# Editing a nanobody against ribosomal protein eL30

Target, large ribosomal subunit protein eL30: KVAKKSLESINSRLQLVMKSGKYVLGYKQTLKMIRQGKAKLVILANNCPALRKSEIEYYAMLAKTGVHHYSGNNIELGTACGKYYRVCTLAIIDPGKYYPGESLYSLMWDA

Starting nanobody, numbered sequentially along its chain: QVQLVESGGGLVQAGGSLRLSCAASGRTDSIWMVGWFRQAQGKEREFVATIFWKDGYPYYTNSVKGRFTISRDDATNTVYLQMNSLKPEDTAIYYCAAKLPYSSSGSGGSGGVAYWGQGTQVTVSS

Co-folded model of the target and the binder:
Amino acid sequence: KVAKKSLESINSRLQLVMKSGKYVLGYKQTLKMIRQGKAKLVILANNCPALRKSEIEYYAMLAKTGVHHYSGNNIELGTACGKYYRVCTLAIIDPGKYYPGESLYSLMWDA
Amino acid sequence: QVQLVESGGGLVQAGGSLRLSCAASGRTDSIWMVGWFRQAQGKEREFVATIFWKDGYPYYTNSVKGRFTISRDDATNTVYLQMNSLKPEDTAIYYCAAKLPYSSSGSGGSGGVAYWGQGTQVTVSS
């Protein structure tokens, strides 16, 4: 069972990636990075439209890139990214140098 | 399906070295990342290290940084954990795991199903 603090942990780590890492936001840019093999992790909001979700998952599978199904909606994900707008999809290219950003990968191993 | 087989565990004196192997078979072309975990007697399983399958990027828990190195042999689909400067507190059953990039389930969480090996015992004597 996923605890509330697990979501809060990923949000704080994501904010650090936004400050020091490399990323893209939005469907088209995310898909582009996946297809170019540059995405290390893809994050989808829980209300991502089904067809868009399926397409991202397909290309991520071909590129061997993990997809994280964020437990919040596109408003919550946008806030976690430090944005005033909704974020439905995003790709992390480089988590950055700050160690809390790198610990995002250890959280991706949660059951 | 991915099958994982660990080997290389054993008894070693403190300060010594040991290399664990994790041979992957099955749909290995679908793997997102491989990780090593360990579970000491009476404790919860804890993360040790991970390596991304595509580009070999490694990540380590703090207690093993500088002592352990994770690597991959593309030709044999084998992931290694080179453990140097071993300490008695490194004693544990070490598990290899592989995670796929996608699960068909609608549940939350990250990536796909994780596949686990059987574990290999590492014992570090003082």

Every structure and binding outcome here comes from computation, not experiment.

## Candidate 1: W32Y

The binder's W32, in CDR1, hydrogen-bonds to the backbone of target K40 and rests against L41, T65, G66 and M108. Is W32Y enhancing, neutral or detrimental for predicted affinity?

Prediction: Detrimental. The starting design remains the reference, the best so far against which each candidate is judged.

The variant cannot be placed reliably on the target. Tyrosine may be too small to cover the surface that tryptophan spans.

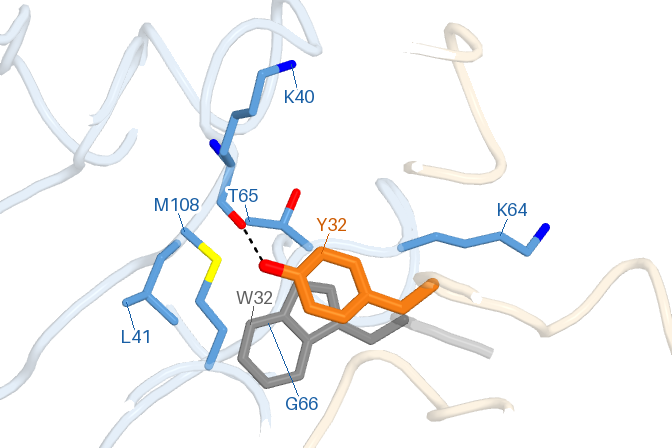
W32Y beside target K40, L41, T65, G66 and M108, with the old side chain gray, the new one orange and target residues blue. In every panel, a dashed line is a polar contact in that particular model; the discussion ignores those that don't recur across predictions.

## Candidate 2: D29L

D29, also in CDR1, hydrogen-bonds through its backbone to target K64. Does D29L bring stronger predicted binding than the reference?

Prediction: No, binding weakens.

No dependable pose emerges. Leucine could make the same backbone bond, so aspartate may contribute by shaping the loop or offering negative charge near the lysine.

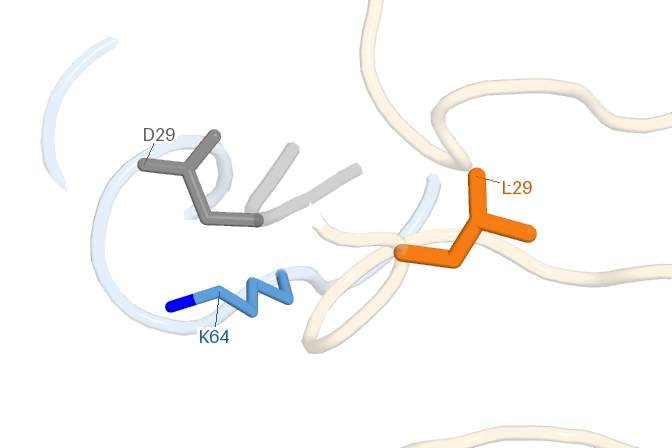
D29L near target K64, overlaid on the earlier design's pose.

## Candidate 3: M33L

CDR1's M33 lies against M108 and W109 in a target helix. How does predicted affinity change with M33L?

Prediction: It rises, and this candidate becomes the reference.

Leucine touches the same residues. It is less flexible than methionine and may settle onto this hydrophobic patch at a lower cost.

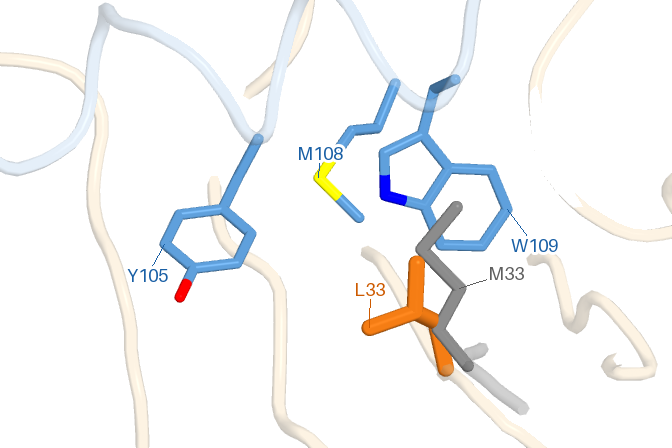
M33L with target Y105, M108 and W109.

## Candidate 4: L33I

The binder's L33 now sits on target M108 and W109. Would L33I be a gain or a loss for predicted binding?

Prediction: A gain, and I33 is carried forward.

The partners are again unchanged, so contacts alone do not explain the result. Isoleucine branches closer to the backbone, which may improve the fit or steady the local structure.

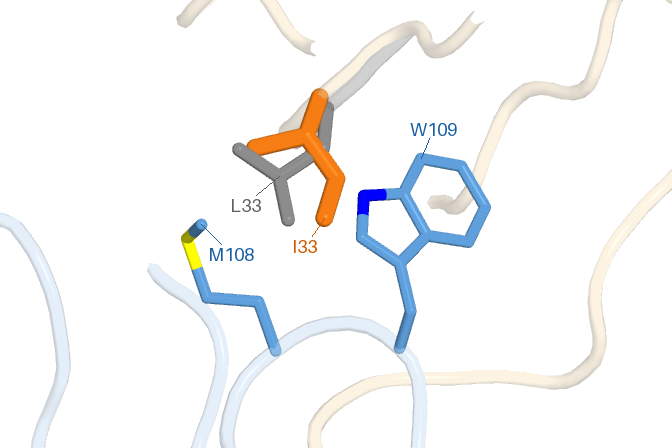
L33I against target M108 and W109.

## Candidate 5: I33V, T50W and S103Y

I33 packs against target M108 and W109, CDR2's T50 hydrogen-bonds to W109, and CDR3's S103 grazes E57, V67 and H69. Do I33V, T50W and S103Y make a better predicted binder?

Prediction: No, a much worse one.

V33 only brushes target W109, W50 meets Y105 and W109 without the hydrogen bond, and Y103 reaches M61. Binder F37 gains target Y105, but binder S110 loses its packing and G111 its backbone bond to target V67. The added bulk may displace CDR3, though no edit can be blamed individually.

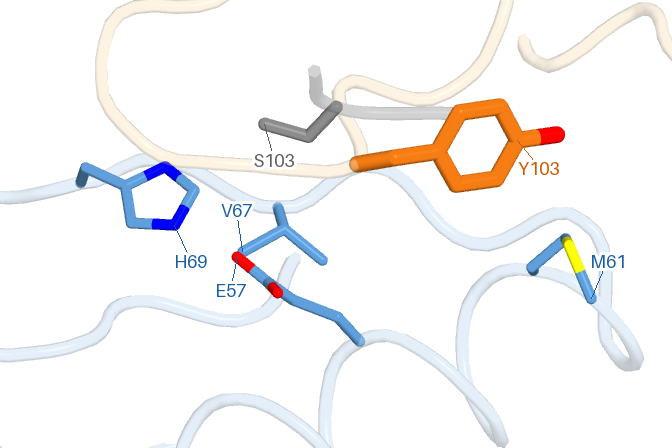
S103Y with target E57, M61, V67 and H69.

## Candidate 6: W32S

Binder W32 bonds to the target's K40 backbone while covering L41, T65, G66 and M108. In the model, does W32S tighten or loosen the complex?

Prediction: It loosens the complex greatly.

The model finds no trustworthy placement. Serine removes the rings altogether, probably leaving a gap where tryptophan bridges the target's strands and helix.

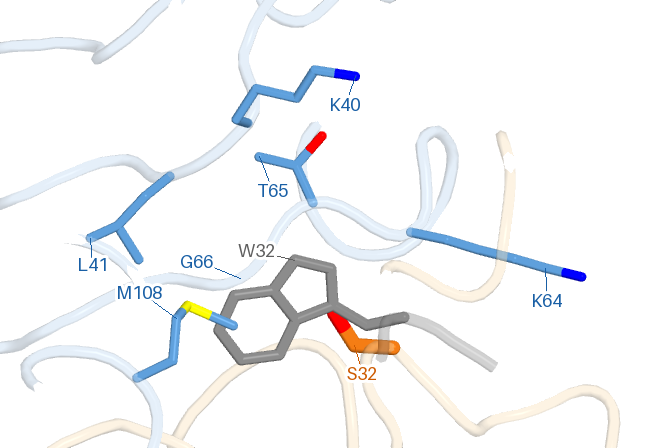
W32S with target K40, L41, T65, G66 and M108.

## Candidate 7: W32Y, G108Y and G111Y

W32 holds its site beside target K40 and L41. In CDR3, G108 skims target H68, H69 and D110, while G111 pairs backbone to backbone with V67. Are W32Y, G108Y and G111Y together enhancing, neutral or detrimental in the model?

Prediction: Detrimental.

Y32 keeps the bond to target K40 but loses L41 and M108. Y108 finds no lasting partner, and Y111 trades its backbone bond for contact with target A111. Binder S110 also lets go of target L107 and M108. Reduced coverage at 32 and crowding in CDR3 could both contribute.

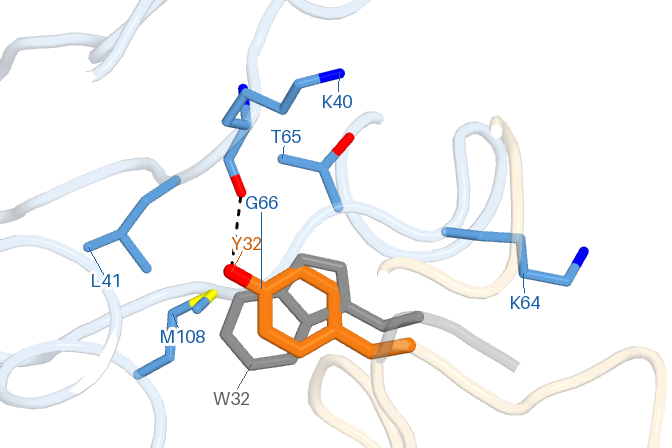
W32Y with target K40, L41, K64, T65, G66 and M108.

## Candidate 8: P101A, G109P and S110E

In CDR3, P101 rests on target K64 and T65, and G109 lightly touches V67 through H69 and D110. Binder S110 hydrogen-bonds with target H68, L107 and D110 and packs against H68 and M108. Do P101A, G109P and S110E strengthen predicted binding?

Prediction: No, binding weakens.

A101 retains only target K64, P109 and E110 make no stable contact, and binder G111 loses its bond to V67. Proline may restrict the loop, and glutamate may be repelled by target D110, but these effects cannot be separated.

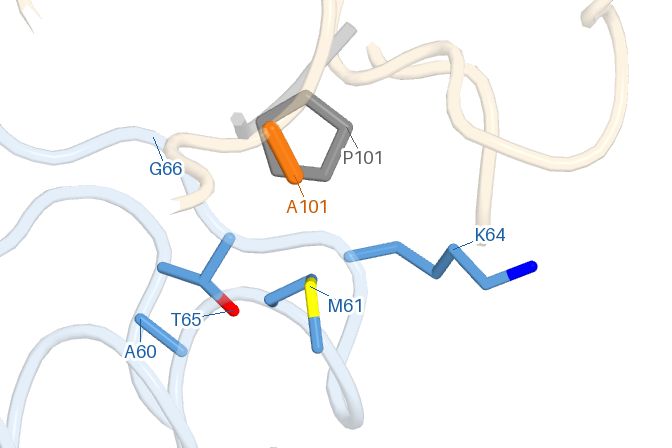
P101A with target M61, K64 and T65.

## Candidate 9: I33E, Y59F and G111Q

I33 contacts target M108 and W109, CDR2's Y59 leans on E102, and G111 bonds to the V67 backbone. What happens to predicted affinity with I33E, Y59F and G111Q?

Prediction: It falls sharply.

The pose is too uncertain to read contacts from. Putting a charge against the hydrophobic M108 and W109 patch is a plausible cause, although the other edits may share responsibility.

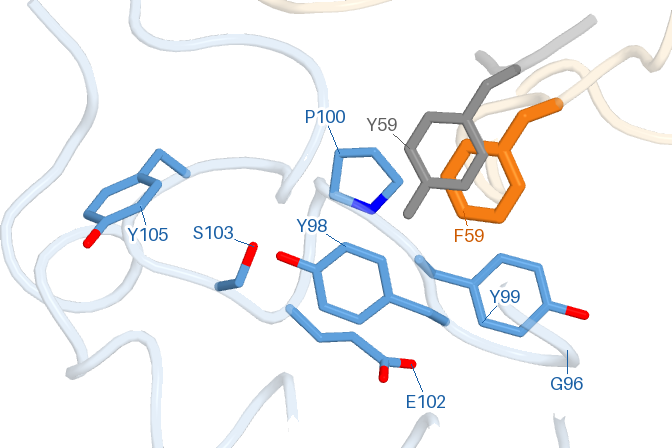
Y59F with target Y99, P100, E102 and Y105.

## Candidate 10: S30M, Y59I and G108S

CDR1's S30 grazes target K64, Y59 packs against E102, and G108 brushes H68, H69 and D110. Would S30M, Y59I and G108S be a predicted gain or loss?

Prediction: A gain. All three edits enter the reference.

I59 now lies against G101 and L104 of the target helix. M30 only skims target M61, and S108 skims H69, Y70 and S71. Isoleucine against leucine is an appealing hydrophobic match, but the improvement belongs to the combination.

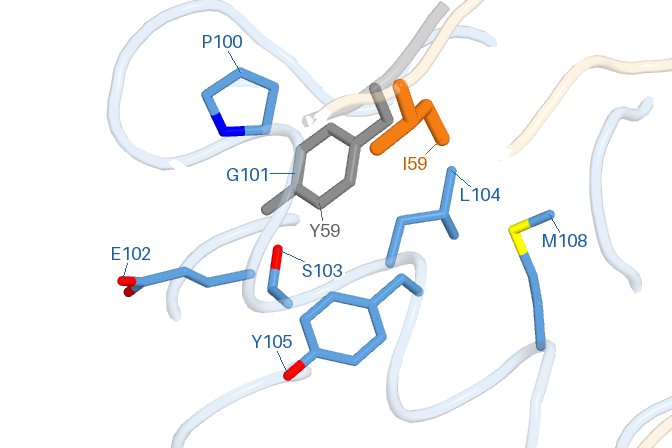
Y59I with target G101, E102 and L104.

## Candidate 11: I59H

Binder I59 touches target G101 and L104. Does I59H make the nanobody a better predicted binder?

Prediction: No, a worse one.

Histidine keeps target G101 but exchanges L104 for E102, which the earlier tyrosine also touched. This suggests that a nonpolar side chain reaching L104 suits the position better than a polar ring.

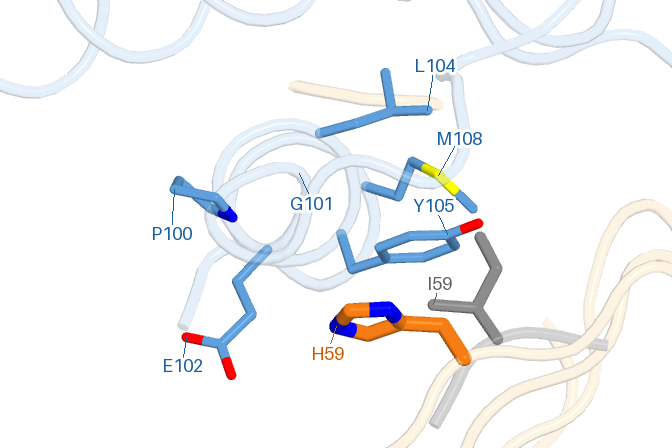
I59H with target G101, E102 and L104.

## Candidate 12: I33W, A98V and G109L

I33 sits on target M108 and W109. In CDR3, A98 just reaches W109, and G109 shares a backbone bond with target H69. In the model, do I33W, A98V and G109L tighten or loosen the complex?

Prediction: They loosen it.

W33 adds contact with target K40 and L104 and a bond to the K40 backbone. V98 still only grazes W109, and L109 loses the H69 bond. Other contacts appear, including binder Y57 with target D94, but F52 leaves M108, K54 loses its bond to T65, and K99 its salt bridge to D110. The larger side chains may gain contacts at their neighbors' expense.

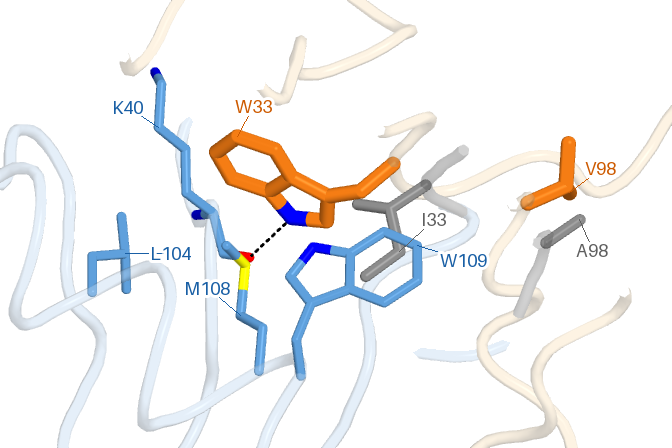
I33W and A98V with target K40, L104, M108 and W109.

## Candidate 13: I33Y

Binder I33 occupies the patch formed by target M108 and W109. Is I33Y enhancing, neutral or detrimental for predicted affinity?

Prediction: Detrimental.

Tyrosine keeps both partners and adds a bond to the M108 backbone. However, neighboring binder W32 loses target K40, L41 and M108, and picks up K64. A ring at 33 apparently nudges tryptophan out of place.

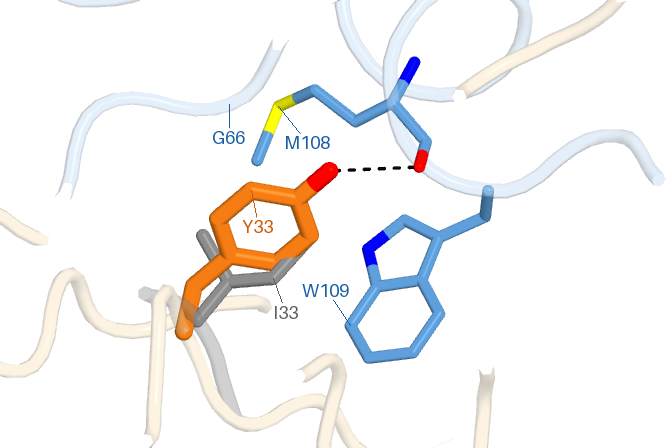
I33Y with target G66, M108 and W109.

## Candidate 14: S105L

CDR3's S105 has no consistent contact with the target. Does S105L bring stronger predicted binding?

Prediction: No; binding roughly matches the reference, which keeps S105.

Leucine finds no partner either, probably explaining the indifference. Binder T61, N62 and Y102 gain contacts and G109 loses its bond to target H69, with little net effect.

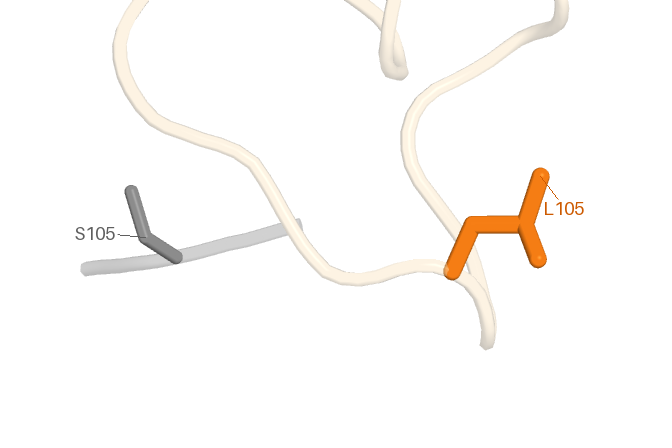
S105L with the old binder overlaid on the new pose and no target residue near enough to draw.

## Candidate 15: T50G, F52Y and Y57W

In CDR2, T50 hydrogen-bonds to target W109, F52 contacts K40, L104 and M108, and Y57 rests on K40 and P95. How does predicted affinity respond to T50G, F52Y and Y57W?

Prediction: It drops steeply.

G50 loses touch with the target, Y52 gives up L104, and W57 adds D94. Binder N62 gains target Y99, but I59 leaves L104, and the K54 bond to T65 and K99 salt bridge disappear. Together, the edits probably loosen the hold on the target helix.

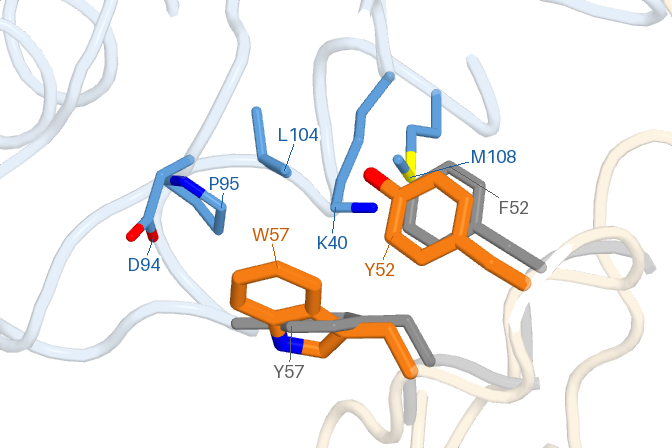
F52Y and Y57W with target K40, D94, P95, L104 and M108.

## Candidate 16: W32F, F52V and P101A

W32 bonds to the target's K40 backbone amid its packing contacts. F52 touches target K40, L104 and M108, and P101 touches M61, K64 and T65. Would W32F, F52V and P101A be a predicted gain or loss?

Prediction: A loss.

F32 preserves the packing but cannot donate the hydrogen bond. V52 keeps only target M108, and A101 only K64. Binder K54 switches from target A63 to A39 and Y102 gains M61, while the K99 salt bridge and G109 bond vanish. Shrinking all three side chains likely leaves the interface underfilled.

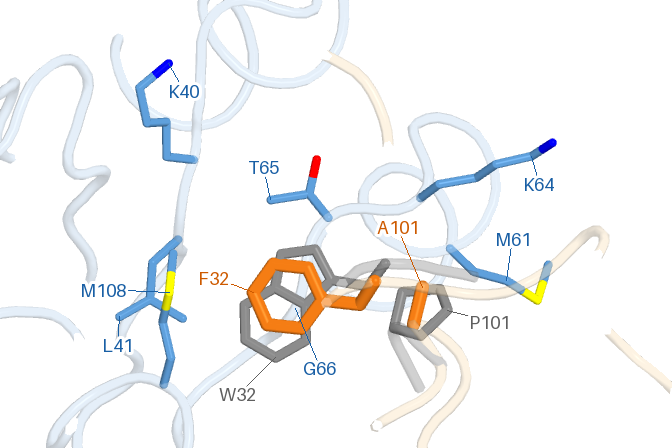
W32F and P101A with target K40, L41, M61, K64, T65 and M108.

## Candidate 17: S110A

Binder S110 hydrogen-bonds with target H68, L107 and D110 and lies against H68 and M108. Does S110A make a better predicted binder?

Prediction: No, it is about the same, and S110 stays.

Alanine rests on target V67 and H68. Binder T61 gains a bond to target E102, while the K54 bond to T65, the K99 salt bridge and the G109 bond are lost. These links and the serine hydroxyl appear dispensable or readily compensated.

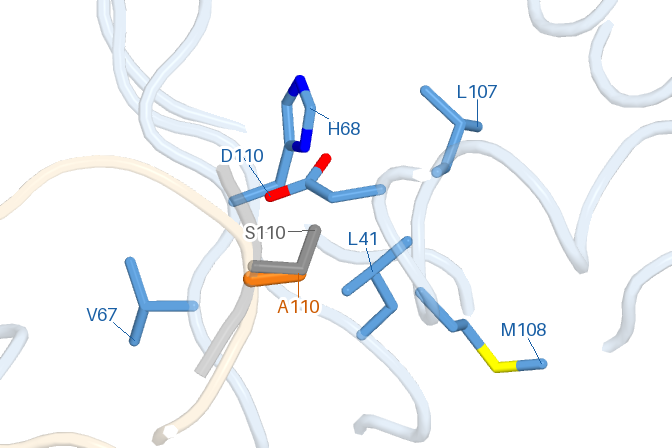
S110A with target V67, H68, L107, M108 and D110.

## What the predictions favor

The best design is candidate 10, carrying S30M, M33I, Y59I and G108S. Its predicted binding is far better than the starting design's, with moderate confidence in the interface.

Final sequence: QVQLVESGGGLVQAGGSLRLSCAASGRTDMIWIVGWFRQAQGKEREFVATIFWKDGYPIYTNSVKGRFTISRDDATNTVYLQMNSLKPEDTAIYYCAAKLPYSSSGSSGSGGVAYWGQGTQVTVSS

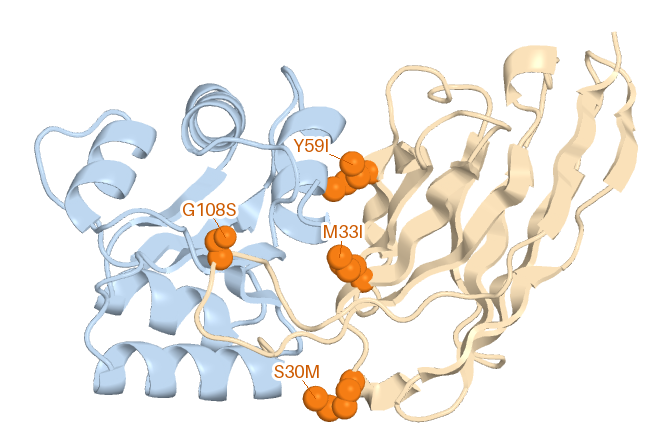
The final complex, with the target pale blue, the binder pale orange and side chains changed from the start as orange spheres.

The predictions favor hydrophobic coverage of target L104, M108 and W109, together with hydrogen bonds to the nearby strands. The clearest preferences are in CDR1: tryptophan at binder position 32, which both packs broadly and bonds to target K40, and isoleucine at 33, ahead of leucine, methionine and tyrosine. Aspartate is preferred to leucine at 29, and isoleucine to histidine at 59.

Evidence from combined edits supports, less firmly, keeping binder T50, F52 and P101, and small residues at 109 to 111 where CDR3 meets the target's V67 to H69 strand. Binder position 105 tolerates leucine, and 110 tolerates alanine.

The models argue against shrinking W32, placing a ring or probably a charge at 33, and crowding that stretch of CDR3. An extra contact is a poor trade when it dislodges a well-fitted neighbor.